User: How can a binder cover exposed hydrophobic side chains while also suiting the charged residues around them? That is the problem at this largely helical site on response regulator rcp1 from Sporocytophaga.

Target sequence: MKIENVLLIDDDNITNFINQRLLRKLNVASNITTATNGYEGLEYVHKFCRNFNNCSHLIFLDIKMPVMDGIEFLREFNTLNLPNKENINIIMLSTSSNENDIRQIEKFKVREFLTKPLTEEKILKVLQDWESYCHE

Starting 90-residue minibinder: MSELEKILDKFLEILEKTIPFEEFDDEEDFFRYLDKRFDKLEERFLKELAGVSPEERRKFSEKFEKGIEQIAEKYREVQRERKKEEEENQ

This is the structural model for those sequences.
């Protein structure tokens, strides 16, 4: 089953290039977009929600970024009053987990926490639970 | 290491040596070029990959993606060296 939109938010354009190519070759999404910071990502989220009703959307969100990091993105995202915001599923990406980052994330509606690098196996495993990411 | 993975290593080595890294001032242009080169490389292996196990196909894909990353990082290294040289000449 195809995801309508995937947004990759990572400050490293090599990482975005690799992940975008991986998602394209797996053919799991209709549209794939990249952003290099949280602010740019939020601008794209506004675009997503204005034009869609009951679509499953997936965001891969890096925690450590300049300008607006992943935690700051989550705070701003949580304040948005958007139609169908519940159809946007956020997966956090980190090079490692620590208790402080996990604690800050737990108060937000985040679908999952994954370690970098993103791989075919990790993507396919996330998609095994695809129905839980989609609301009617 | 599988025979296909060894062959891929040889193609990746040749590709890295033949890419004109210095001709790309814009990273986005380099990524478009690199994307096309790797698409052609994948086409080279399509028939062979159809005949291997899912596990072998997965390992090949992982090595393939690692190769893309390594070449992209080399592009950045080349660009850093060019920028350093420009600063020293100013």
């Amino acid at each position: 089953m195809k995801i309508e939109n995937v947004l990759l938010i990572d400050d490293d354009n090599i990482t975005n290039f690799i992940n975008q190519r991986l998602l394209r070759k797996l053919n799991v999404a209709s549209n794939i977009t990249t952003a290099t910071n949280g602010y740019e990502g939020l601008e794209y989220v506004h675009k997503f929600c204005r034009n869609f009703n009951n679509c499953s959307h997936l965001i891969f969100l890096d925690i450590k970024m300049p300008v607006m990091d992943g935690i700051e993105f989550l705070r701003e995202f949580n304040t948005l009053n958007l139609p169908n915001k519940e159809n946007i599923n956020i997966i956090m990406l980190s090079t490692s987990s620590n208790e402080n980052d996990i604690r800050q994330i737990e108060k937000f509606k985040v679908r999952e926490f994954l370690t970098k690098p993103l791989t075919e196996e990790k993507i396919l495993k996330v998609l095994q639970d695809w129905e839980s990411y989609c609301h009617e | 290491m599988s025979e296909l993975e060894k062959i891929l290593d040889k193609f990746l080595e040749i590709l890295e040596k033949t890419i004109p890294f210095e001709e790309f001032d814009d990273e986005e242009d380099f990524f478009r070029y690199l994307d096309k080169r790797f698409d052609k490389l994948e086409e080279r292996f399509l028939k062979e990959l159809a005949g291997v196990s899912p596990e072998e196909r997965r390992k090949f894909s992982e090595k393939f993606e690692k190769g893309i990353e390594q070449i992209a990082e080399k592009y950045r290294e080349v660009q850093r060296e060019r920028k350093k040289e420009e600063e020293e000449n100013q």

Reply: It needs to match both shape and charge. All structures and binding effects here are computed, and none is measured. Each variant is made from, and compared with, the best design so far.

User: Binder E65 grazes target I18 and L22, while binder E73 touches target I14 near the like-charged D12. Is it true that E65F+E73H binds about as well as the start?

Reply: False; it is predicted to bind better, and both substitutions carry forward. F65 rests against target R21 and L22, and H73 keeps the I14 contact. Added hydrophobic contact and reduced repulsion could each contribute.

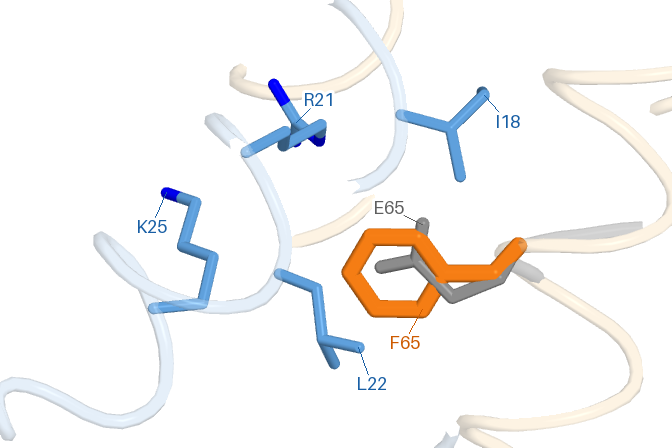
E65F, with the old side chain gray, the new one orange, and target I18, R21, L22 and K25 blue. Here and below, any dashes link polar atoms that lie close in one sampled model; the text counts only contacts that most of the models share.

User: Binder F31 lies against target N13, I14 and F17, and binder S61 brushes target E120. How does F31M+S61H affect affinity?

Reply: Predicted affinity falls sharply. M31 loses target N13, binder L34 loses target F17, and H61 remains peripheral. Flexible methionine may fill the ring's space poorly, though its effect is not isolated.

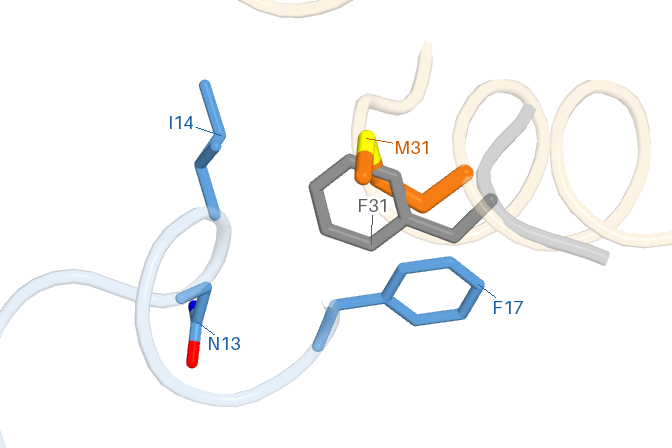
F31M beside target N13, I14 and F17.

User: Binder D35 touches target F17, makes a backbone hydrogen bond with R21, and forms salt bridges with R21 and R24. Binder D39 pairs with target R21 and K25. True or false: D35S+D39E weakens binding?

Reply: True, and greatly, in the prediction. No reliable bound arrangement emerges, so disrupted charge pairing is only a guess.

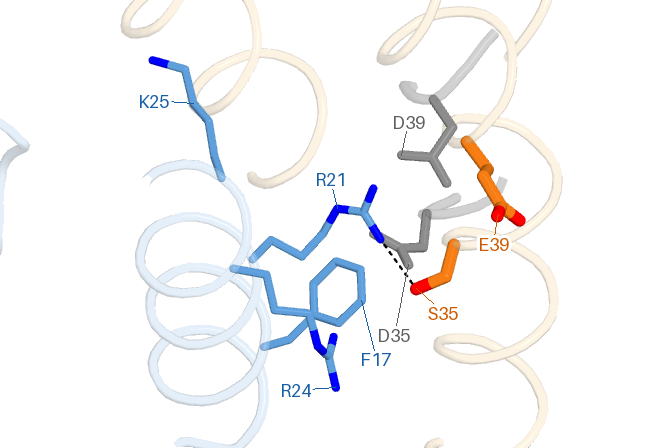
D35S+D39E beside target F17, R21, R24 and K25.

User: Would D35S alone, replacing that partner of target R21 and R24, beat the best design so far?

Reply: Probably not; it is expected to fall far short. Serine still touches target F17 and hydrogen-bonds to R21, but both salt bridges vanish, suggesting that the negative charge matters.

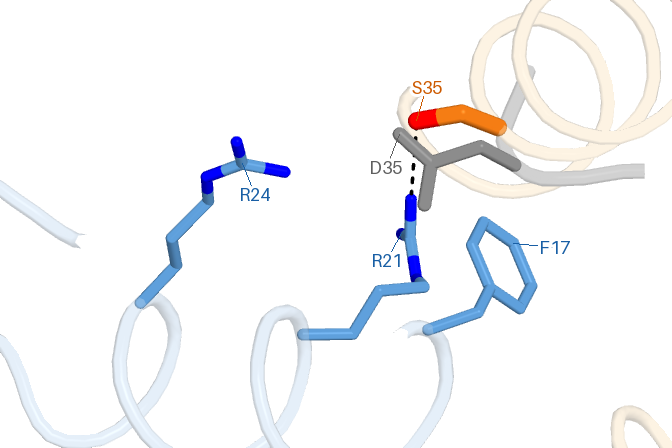
D35S beside target F17, R21 and R24.

User: D35N+R58E changes the same salt-bridging aspartate and binder R58, which has no stable target contact. Is binding about equal?

Reply: No, it is predicted to be worse. N35 keeps target F17 and hydrogen-bonds to R21, but cannot form salt bridges. E58 sits near the like-charged target E121. Either change could be responsible.

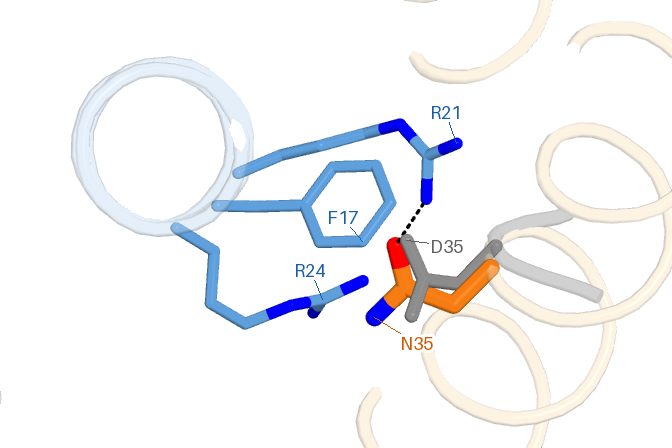
D35N beside target F17, R21 and R24.

User: Binder F31 covers target N13, I14 and F17, while binder R76 pairs with target D12 and touches I14. Evaluate F31K+R76Q.

Reply: Computed affinity drops steeply. The binder cannot be placed with confidence, so no contacts are available to explain the loss.

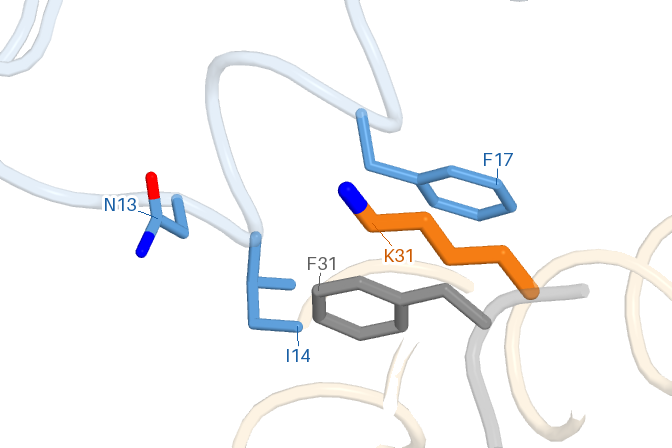
F31K beside target N13, I14 and F17.

User: F31I+D35N replaces that ring and the aspartate paired with target R21 and R24. True or false: binding suffers?

Reply: True, predicted binding is far weaker. I31 reaches the same residues as the ring, but N35 lacks the salt bridges. Binder E42 also loses target K25, and binder H73 loses target I14. Charge and fit may both be involved.

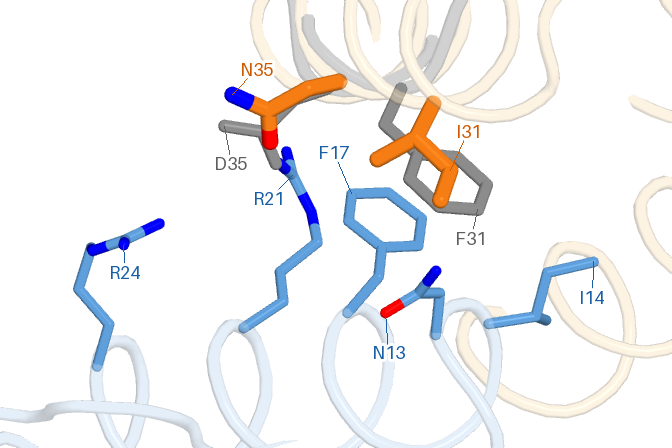
F31I+D35N beside target N13, I14, F17, R21 and R24.

User: Binder R58 has no lasting partner, whereas R76 contacts target D12 and I14. If built, would R58A+R76E beat the best design so far?

Reply: Most likely, yes, according to the prediction, and both substitutions are kept. A58 makes no steady contact, E76 retains target I14, and binder D39 gains a salt bridge to target R24. However, the D12 bridge goes and binder I68 loses target I18, so the contacts do not clearly explain the gain.

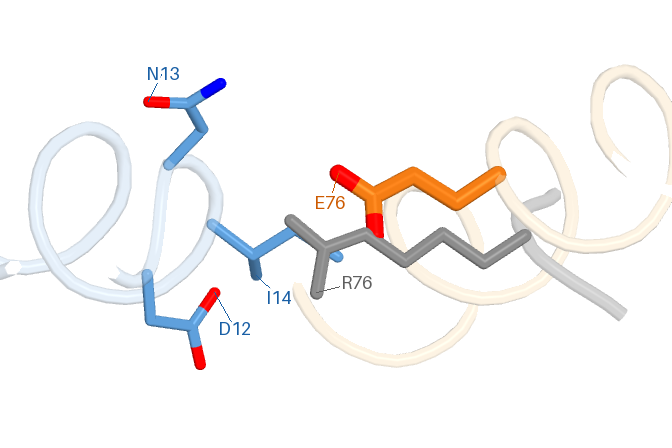
R76E beside target D12, N13 and I14.

User: Binder F21, in a loop, has no regular target contact, while F31 meets target N13, I14 and F17. Does F21Y+F31K leave binding about the same?

Reply: No, modelled binding is much worse. Y21 finds no partner, K31 loses target N13, and the binder shifts, parting its L34 from target F17. Lysine may be too polar for this patch.

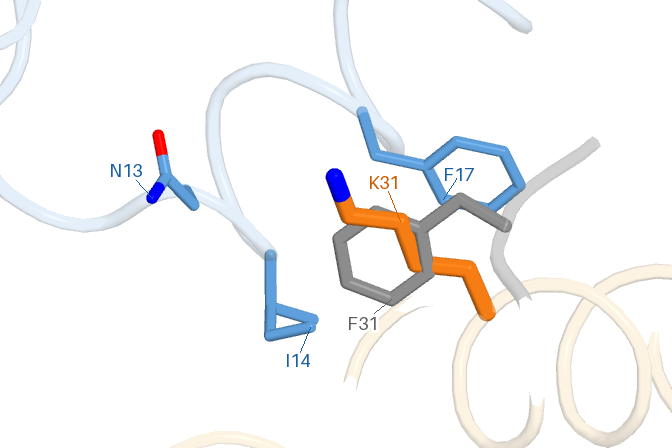
F31K beside target N13, I14 and F17.

User: Binder E69 rests on target I18. What does E69I do to affinity?

Reply: Predicted affinity increases, and E69I carries forward. I69 still meets I18, and a nonpolar neighbor probably suits that isoleucine better than a carboxylate. The binder repositions, bringing its F38 onto target I18 and R21 and its A58 onto target E121. Binder D35 keeps only its salt bridge to target R21.

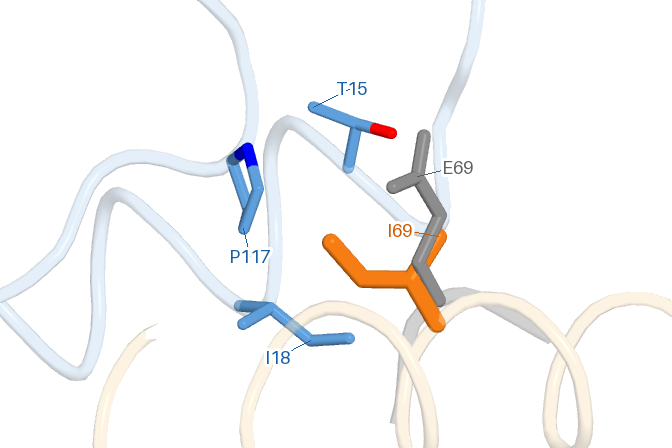
E69I beside target T15, I18 and P117, with the old binder laid onto the new pose.

User: Binder D39 pairs with target R21 and K25, and binder F65 now nestles among target I18, L22, P117 and T119. True or false: D39S+F65E binds less well?

Reply: True, by a wide predicted margin. S39 only hydrogen-bonds to R21, E65 has no stable contact, and the binder shifts, losing its F38 packing. Both ionic and hydrophobic losses probably count.

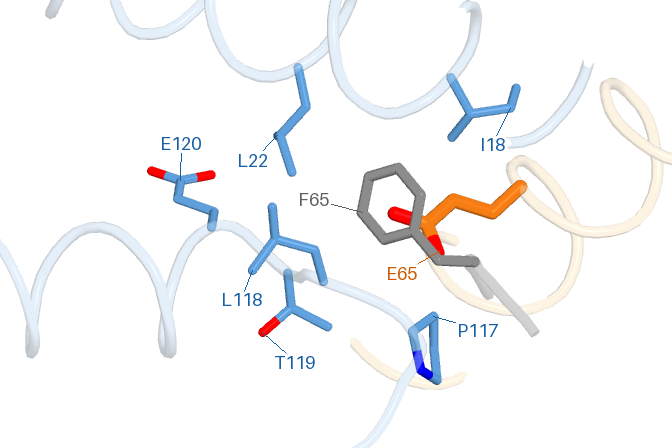
F65E beside target I18, L22, P117, L118, T119 and E120.

User: D39W+E76I replaces the same partner of target R21 and K25, plus binder E76, which touches target I14 near D12. Would it come out ahead?

Reply: Probably not; it is expected to trail badly. W39 leans on K25 without salt bridges, I76 keeps I14, and binder E27 and F31 lose target N13. The added hydrophobic surface apparently cannot compensate.

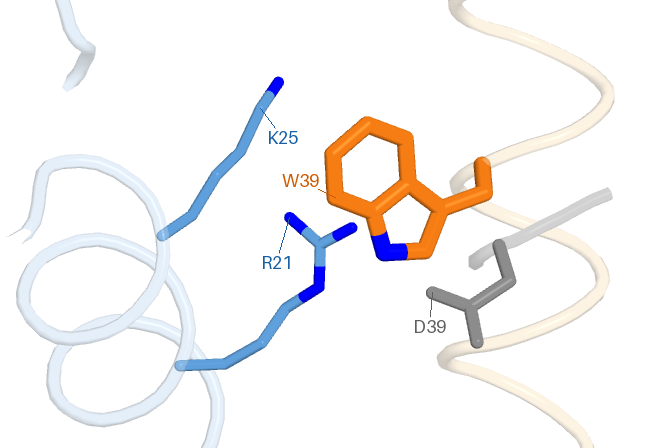
D39W beside target R21 and K25.

User: Binder F31 spans target N13, I14 and F17, and binder E42 pairs with target R21. Is F31K+E42D level with the best design so far?

Reply: No, its computed binding is far worse. D42 bridges to both target R21 and K25, but binder K31 and E27 lose target N13, and binder L34 loses target F17. Disturbed packing may outweigh the extra bridge.

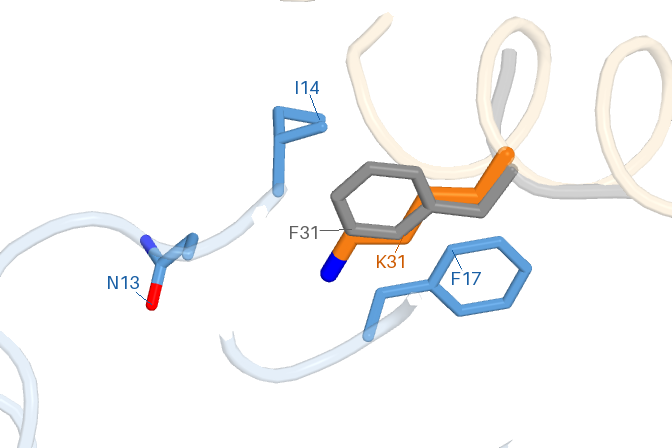
F31K beside target N13, I14 and F17.

User: Binder D35 pairs with target R21, and binder E76 sits against target I14. Evaluate D35Y+E76L.

Reply: Predicted affinity decreases greatly, with no dependable structure to inspect. Losing the charge at position 35 would fit earlier variants, but the cause is unresolved.

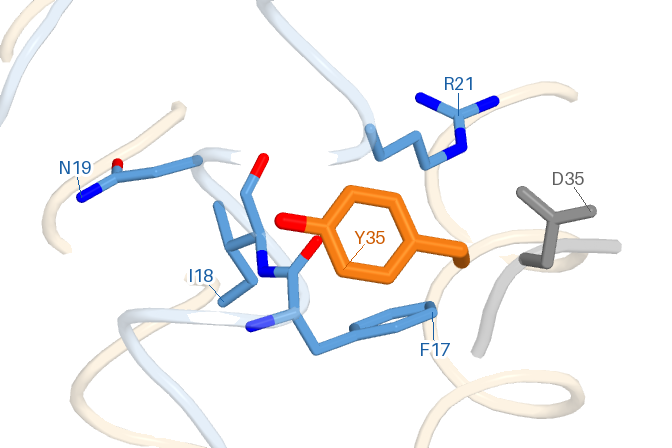
D35Y beside target F17, I18, N19 and R21, with the variant laid onto the earlier design's pose.

User: Binder D39 bridges to target R21 and K25, while binder E62 touches target P117 and pairs with K122. True or false: D39M+E62S weakens binding?

Reply: True, a large loss is predicted. The bound arrangement is uncertain, although removing acidic partners from two basic areas is a plausible cause.

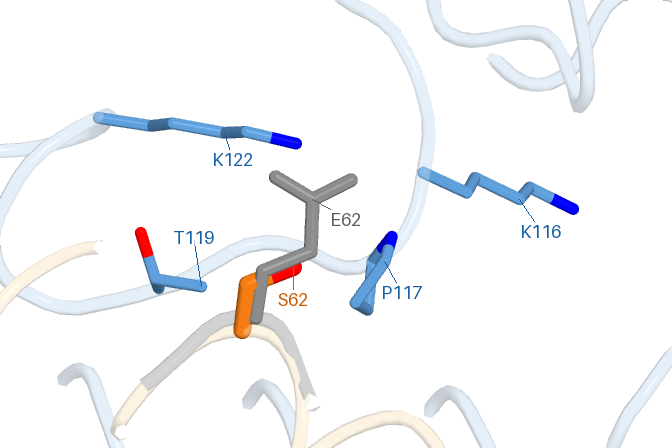
E62S beside target K116, P117, T119 and K122, with the variant laid onto the earlier design's pose.

User: Would F31K by itself, replacing the ring on target N13, I14 and F17, beat the best design so far?

Reply: Probably not; it is predicted to fall far behind. Of those partners, K31 keeps only F17. This substitution alone is enough for a large loss, probably because a slender, charged chain cannot cover the patch as a broad ring does.

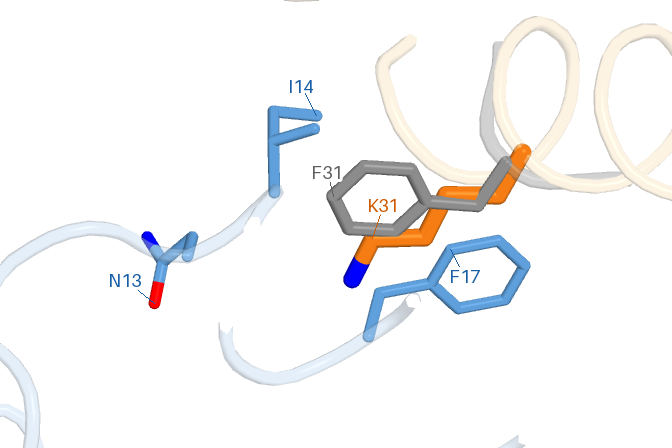
F31K beside target N13, I14 and F17.

User: Binder A72 touches target I14. Does A72V bind about equally well?

Reply: No, it is predicted to bind far worse, and its placement is unreliable. Branched valine may crowd a tight spot or suit the helix less well, but no contacts confirm this.

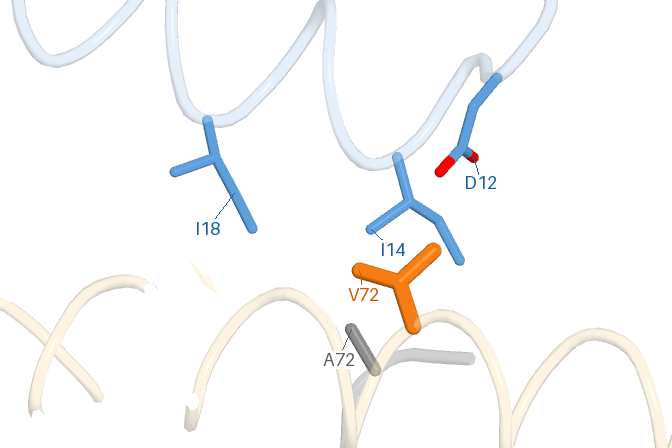
A72V beside target D12, I14 and I18, with the variant laid onto the earlier design's pose.

User: Binder I68 just brushes target I18. How does I68K affect affinity?

Reply: Modelled affinity falls sharply. K68 still only grazes I18, but binder F31 gains target I18 and R21, binder E28 pairs with R21, and binder E27 and F31 lose target N13. Isoleucine may support the binder's own packing, shaping the interface indirectly.

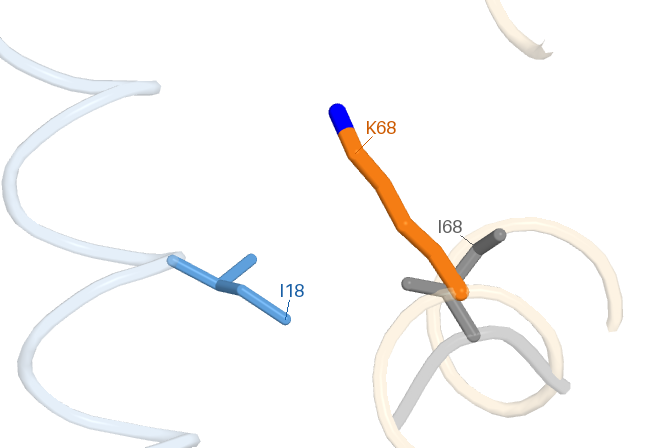
I68K beside target I18.

User: Which design is best overall?

Reply: The one carrying R58A+E65F+E69I+E73H+R76E. It is predicted to bind far better than the start, with a confidently modelled interface.

Final sequence: MSELEKILDKFLEILEKTIPFEEFDDEEDFFRYLDKRFDKLEERFLKELAGVSPEERAKFSEKFFKGIIQIAHKYEEVQRERKKEEEENQ

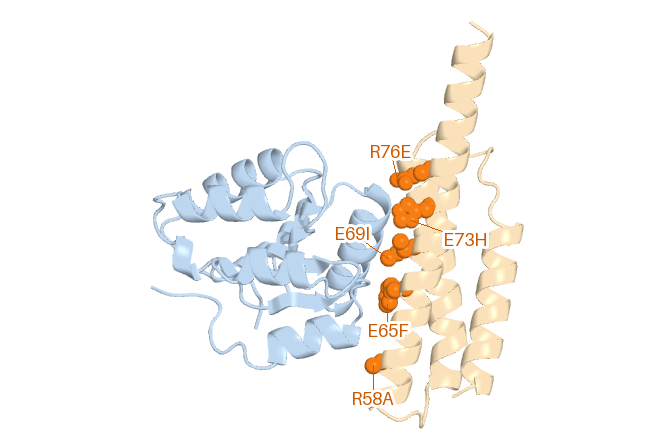
The whole final complex, with the target pale blue, the binder pale orange, and side chains that differ from the start as orange spheres.

User: What does this target want from a binder?

Reply: The predictions favor a hydrophobic center with acidic flanks. In the center, they favor aromatic rings at binder 31, over target N13, I14 and F17, and at binder 65, against target I18, L22, P117 and T119. Binder L34 and F38 add packing, nonpolar I69 meets target I18, and small A72 fits against target I14.

On the flanks, binder D35, D39 and E42 pair with target R21, D39 also reaches target K25, and binder E62 pairs with target K122. Binder A58, H73 and E76, like F65, arrive in paired substitutions, so their separate worth is unknown.

Single substitutions argue against lysine at binder 31 or 68, serine at 35 and valine at 72. More broadly, every variant that replaces F31, D35 or D39 is predicted to bind worse, although D39 never changes alone.